# Antibody side chains at the surface of RSP_0800

The target was the UPF0235 protein RSP_0800, and the binder was an antibody Fv.

Target sequence: MDEGPALADLARPGVPFAVRVTPRAARAKVELQEGVVRVHVTCVPEDGKANRAVTEALAKALGVAKSRLTLVRGATSRDKTFRLD

Starting design: VH: QVQLVQSGAEVKKPGSSVKVSCKASGGSIIFLIVNWVRQAPGQGLEWMGGIYPLAGYTNYAQKFQGRVTITADKSTSTAYMELSSLRSEDTAVYYCAREYVIIDRRSYFLDVWGQGTTVTVSS VL: QSVLTQPPSASGTPGQRVTISCSGSSSNIGGRYVNWYQQLPGTAPKLLIYDNSERPSGVPDRFSGSKSGTSASLAISGLQSEDEADYYCAAYDTSLSEYVFGGGIKLTVL

Binder residues carry the prefix H: (heavy chain) or L: (light chain), and target residues have none. Numbering is sequential along each chain. All structures and binding effects described here were computed, not measured.

The site combined the target's acidic N-terminal end (D2, E3), the helix from P5 to L10, the strand from K29 to Q33, and neighbours including E34, G35, V37 and A61. CDR-H3 lay along the strand, making backbone hydrogen bonds with V30 and L32, while CDR-H2 met the helix. Each variant was compared with its parent, the best design up to that point.

## 1. H:R106K

In CDR-H3, H:R106 donated a hydrogen bond to the backbone of A61. With lysine there, predicted affinity was about the same, and the starting design remained the parent. The lysine formed a salt bridge with D2 instead, and L:Y92 gained contact with P5, so the new interactions may have offset the lost one.

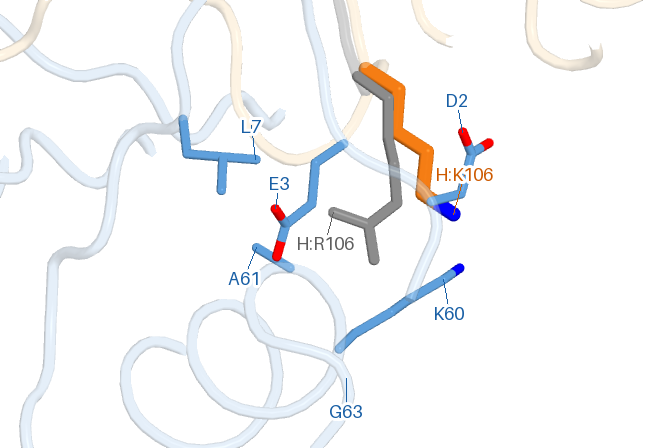
H:R106K near D2, E3 and A61, with the old side chain gray, the new one orange and target residues blue. The close-ups each come from a single predicted structure, whose polar contacts are dashed; some don't hold up in repeat predictions, and the text doesn't count them.

## 2. H:A55H/H:V101H

H:A55 in CDR-H2 rested against D9 and hydrogen-bonded to R12 through its backbone, while H:V101 in CDR-H3 paired its backbone with that of L32. The variant was predicted to bind far more weakly. It could not be placed reliably on the target, leaving its contacts unknown. A bulky histidine ring might have crowded either position.

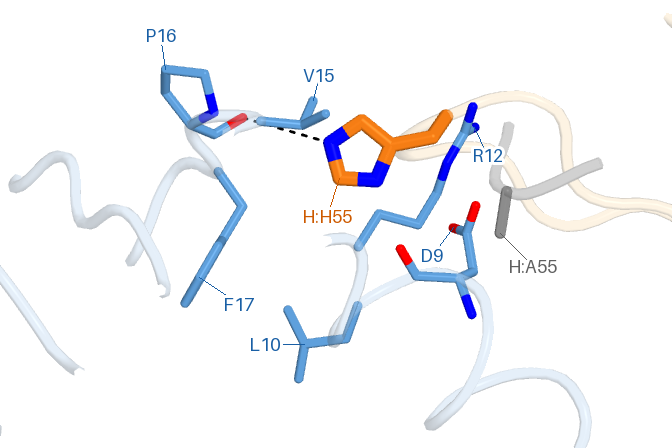
H:A55H with target residues including D9, L10 and R12.

## 3. H:V101A

This substitution shortened H:V101, the backbone partner of L32. The modelled interaction got much weaker, and no dependable binding arrangement emerged. Alanine can make the same backbone bond, so the side chain apparently mattered too, perhaps because branched valine favors an extended, strand-like loop.

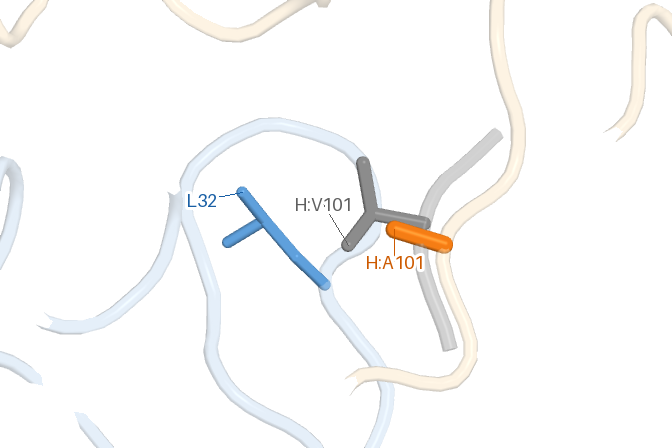
H:V101A beside L32 of the target.

## 4. H:A55T/H:D104S

H:A55 contacted D9 and R12, and H:D104 in CDR-H3 lay against K29 and V30, bonding to the V30 backbone through both its own backbone and its side chain. Predicted affinity was far lower, and the variant's position was uncertain. Serine may have been too short to replace aspartate, or threonine too large for its space.

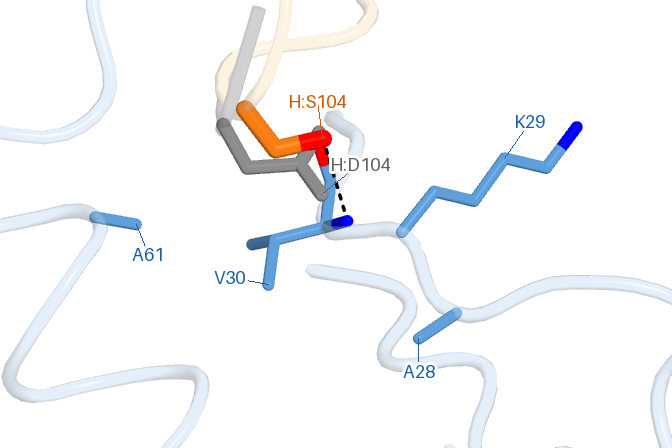
H:D104S with A28, K29, V30 and A61.

## 5. H:Y108S/L:R32Y

H:Y108 in CDR-H3 covered G4 and P5 and hydrogen-bonded to the E3 backbone, while L:R32 in CDR-L1 formed a salt bridge with E3. Together the substitutions were expected to reduce affinity sharply. No trustworthy complex resulted. Losing both a ring and a positive charge plausibly released the target's N-terminal end, although their shares could not be separated.

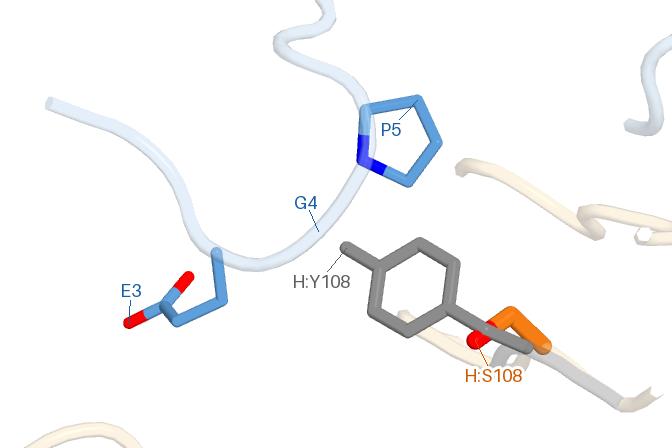
H:Y108S overlaid on the parent's pose, beside E3, G4 and P5.

## 6. H:D104S/L:T94S

H:D104 held the V30 backbone, whereas L:T94 in CDR-L3 had no consistent target contact. This variant was expected to be a much weaker binder, and its contacts could not be assigned. Suspicion fell on H:D104S, shared with variant 4, though neither variant isolated it.

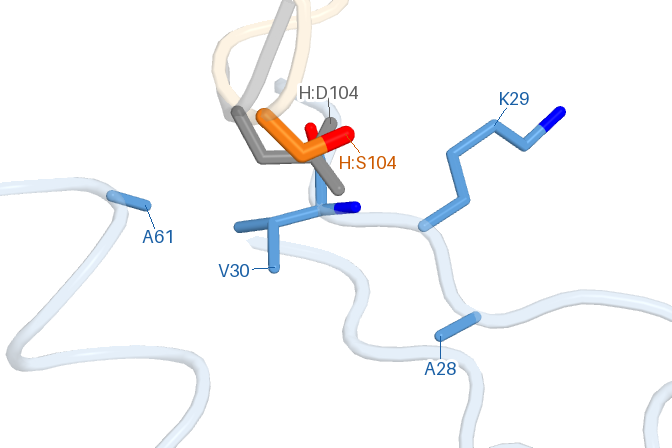
H:D104S overlaid on the parent's pose, near K29, V30 and A61.

## 7. H:V101I

Isoleucine added one carbon to H:V101, opposite L32, while keeping its branching. Predicted affinity was much lower, with no clear placement on the target. Since alanine had also fared poorly, the position seemed to require valine's particular size and shape, beyond a general preference for strands.

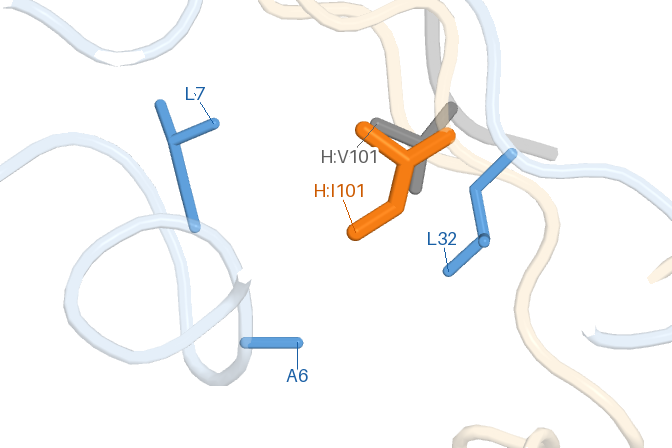
H:V101I with A6, L7 and L32.

## 8. H:Y100R

H:Y100 in CDR-H3 leaned against E31 and hydrogen-bonded to it. The arginine variant was predicted to bind more tightly and became the parent. H:R100 formed a salt bridge with E31, suggesting that a positive charge suited this carboxylate better than a neutral hydroxyl did. Elsewhere, H:I103 reached L10 and H:R106 reached L7, while H:F31 lost contact with G35.

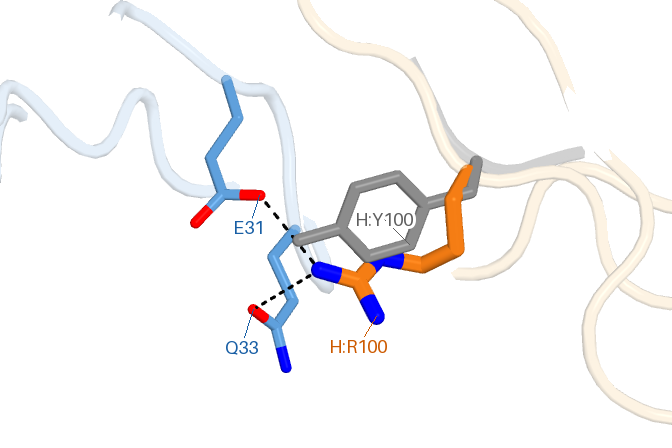
H:Y100R beside E31 and Q33.

## 9. H:V101I/H:R105D

In the new parent, H:V101 touched A6 as well as pairing with L32, and H:R105, also in CDR-H3, sat near the like-charged R27. The modelled interaction got far weaker, and the binding geometry was unresolved. Aspartate might in principle have relieved repulsion from R27, but H:V101I, already costly alone, could have masked any benefit.

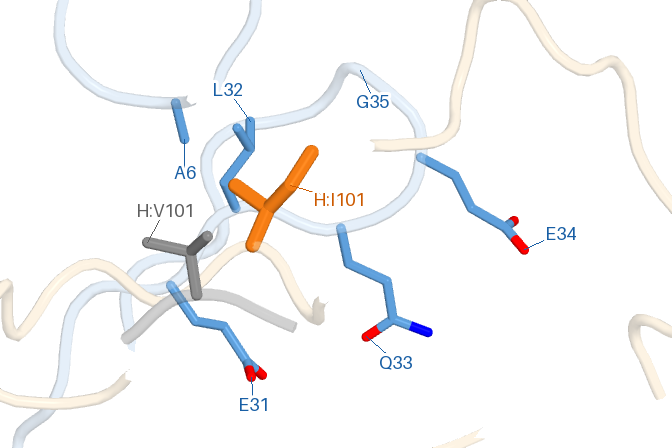
H:V101I overlaid on the parent's pose, near A6, E31 and L32.

## 10. H:Y57M/H:D104L

H:Y57 in CDR-H2 lay over G4, P5 and A8, while H:D104 contacted K29 and A61 and bonded to V30. The pair was expected to reduce affinity greatly, and new contacts could not be read with confidence. Leucine cannot make a side-chain hydrogen bond, and methionine lacks a flat ring to set against proline. Either loss could have been responsible.

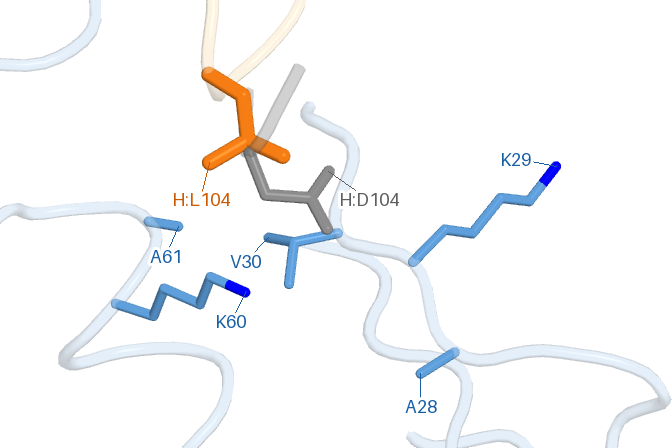
H:D104L with K29, V30, K60 and A61.

## 11. H:A55S/H:R106S

H:A55 touched D9, and H:R106 stretched along E3 and L7 to bond with the A61 backbone. With serine at both positions, the design was predicted to bind much more weakly and had no well-defined orientation. Given that lysine had been tolerated, H:106 may have needed length or positive charge, although H:A55S could also have contributed.

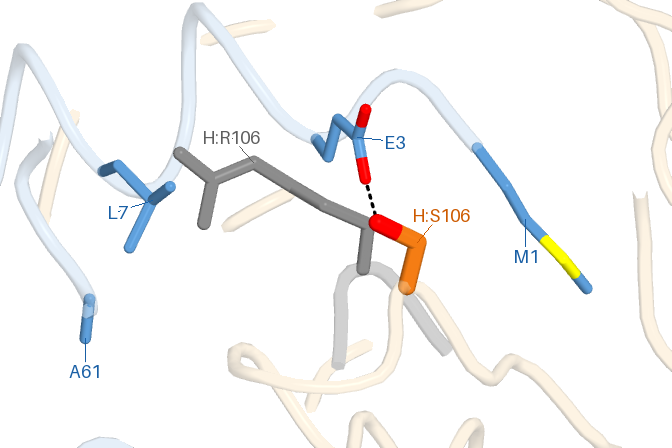
H:R106S with M1, E3, L7 and A61.

## 12. H:V101H/H:I103Y

H:V101 paired with L32, while H:I103 in CDR-H3 paired with V30 and nestled among L7, L10, L32, V37 and A61. Predicted affinity was far lower, and the complex could not be modelled reliably. Tyrosine may have been too large for that hydrophobic patch, but replacing H:V101 might alone have explained the result.

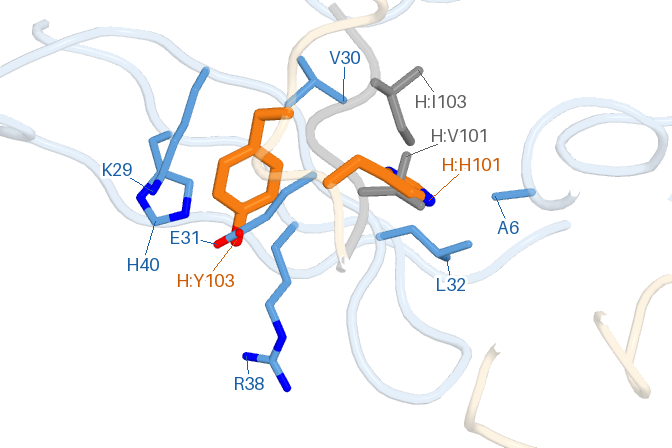
H:V101H/H:I103Y overlaid on the parent's pose, near A6, V30, E31 and L32.

## 13. H:L54Q/H:E99M

H:L54 in CDR-H2 only grazed G35, and H:E99 in CDR-H3 had marginal contact with P5. The substitutions were expected to enhance affinity, and both joined H:Y100R in the parent. H:Q54 brushed D9 and G35, while H:M99 made no persistent contact. H:F31 regained G35, and H:I103 lost L10.

These contacts did not explain the gain, and neither substitution was tested alone. Removing a negative charge near an acidic site may have helped, as may placing a polar residue at the rim.

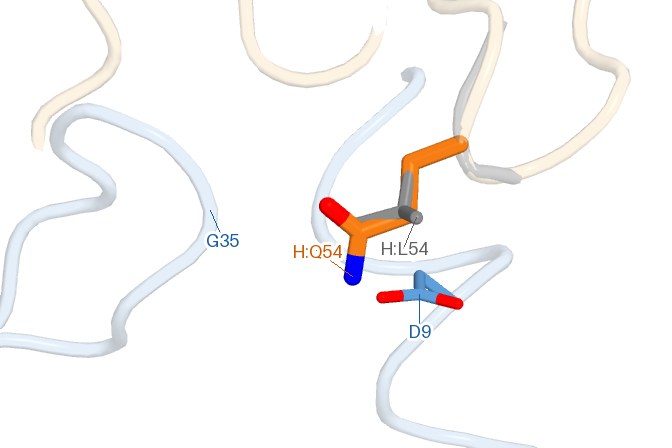
H:L54Q with D9 and G35.

## 14. H:F31E

H:F31 in CDR-H1 rested on E34 and G35. Glutamate left the modelled interaction essentially unchanged, so the parent was kept. H:E31 retained both contacts and added a backbone hydrogen bond with G35, while H:I103 again reached L10. An aromatic ring therefore seemed unnecessary here.

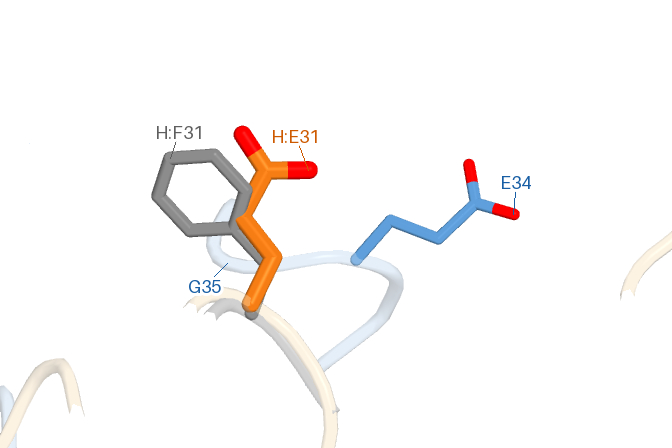
H:F31E beside E34 and G35.

## 15. H:Y52S

H:Y52 in CDR-H2 spanned P5 on the helix and L32 on the strand. The serine variant was expected to be a far weaker binder. H:S52 scarcely reached P5, H:I33 lost P5, and H:I103 lost V37, although H:Y57 gained a hydrogen bond to D2. The large ring probably filled the space between helix and strand and supported the surrounding packing.

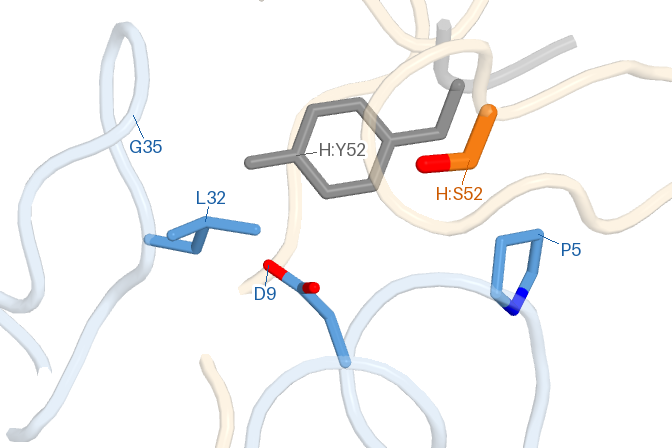
H:Y52S with P5, D9, L32 and G35.

## 16. H:D104S/H:R106G

H:D104 bonded to V30, and H:R106 now formed a salt bridge with E3 besides contacting L7 and A61. Predicted affinity was much lower, with no reliable structure to inspect. Both side-chain anchors were altered at once, and flexible glycine may also have loosened the loop.

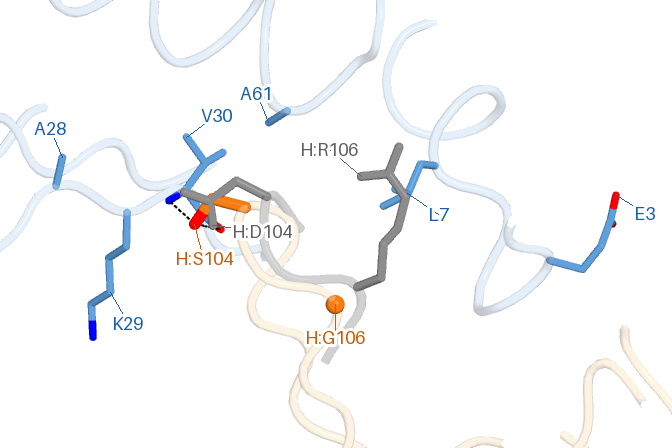
H:D104S/H:R106G with E3, L7, V30 and A61.

## 17. H:Y52E/H:R98W

H:Y52 contacted P5 and L32. H:R98 in CDR-H3, a salt-bridge partner of E34 in the starting design, had no stable contact in this parent. The variant was predicted to bind far more weakly, and its placement remained doubtful. Losing the ring could have sufficed, as in variant 15, though a negative charge near D9 or the bulky tryptophan may have added to the cost.

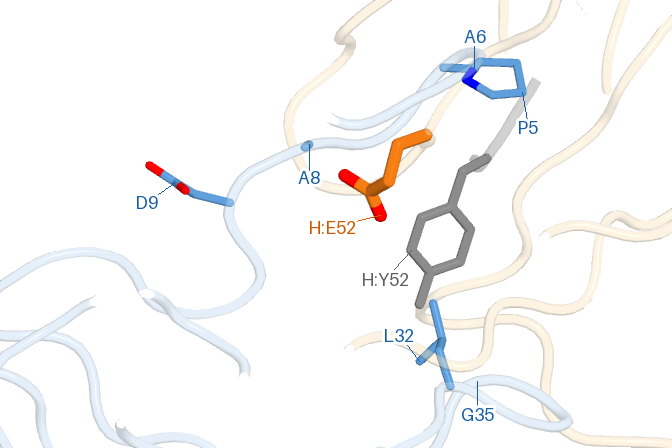
H:Y52E with target residues including P5, D9 and L32.

## The best design and what the predictions favored

The best design was variant 13, carrying H:L54Q/H:E99M/H:Y100R. It was predicted to bind far more tightly than the starting design, with moderate confidence in its modelled interface.

Final design: VH: QVQLVQSGAEVKKPGSSVKVSCKASGGSIIFLIVNWVRQAPGQGLEWMGGIYPQAGYTNYAQKFQGRVTITADKSTSTAYMELSSLRSEDTAVYYCARMRVIIDRRSYFLDVWGQGTTVTVSS VL: QSVLTQPPSASGTPGQRVTISCSGSSSNIGGRYVNWYQQLPGTAPKLLIYDNSERPSGVPDRFSGSKSGTSASLAISGLQSEDEADYYCAAYDTSLSEYVFGGGIKLTVL

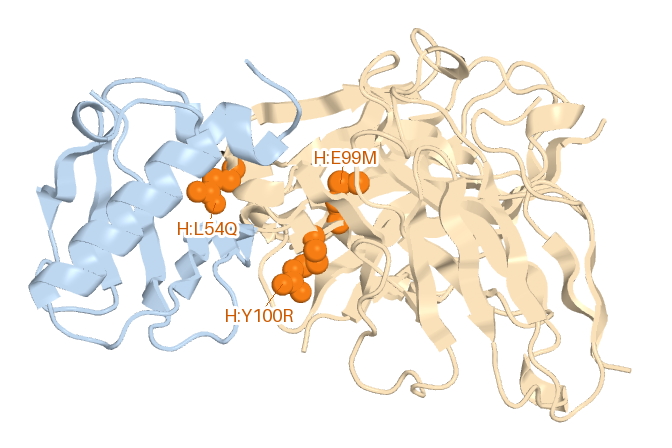
The whole final complex, with the target pale blue, the binder pale orange and side chains that differ from the start as orange spheres.

The predictions favored a CDR-H3 paired backbone to backbone with V30 and L32. That arrangement called for valine at H:101 and appeared to suit an aliphatic H:I103 in the hydrophobic patch and a hydrogen-bonding H:D104, though the latter two were changed only in combinations. They also favored a large ring at H:52, between P5 and L32, with less direct support for H:Y57 and H:Y108 around P5 and a small H:A55 beside D9.

Around this core, positive side chains matched the target's acids: arginine at H:100 for E31, arginine or lysine at H:106 near D2 and E3, and probably L:R32 for E3. Glutamine at H:54 and methionine at H:99 were favored as a pair, while H:31 tolerated glutamate. The clearest things to avoid were resizing H:V101, even by one carbon, and stripping the ring from H:Y52. Every variant that replaced H:D104 was also predicted to bind much more weakly, making aspartate the prudent choice there.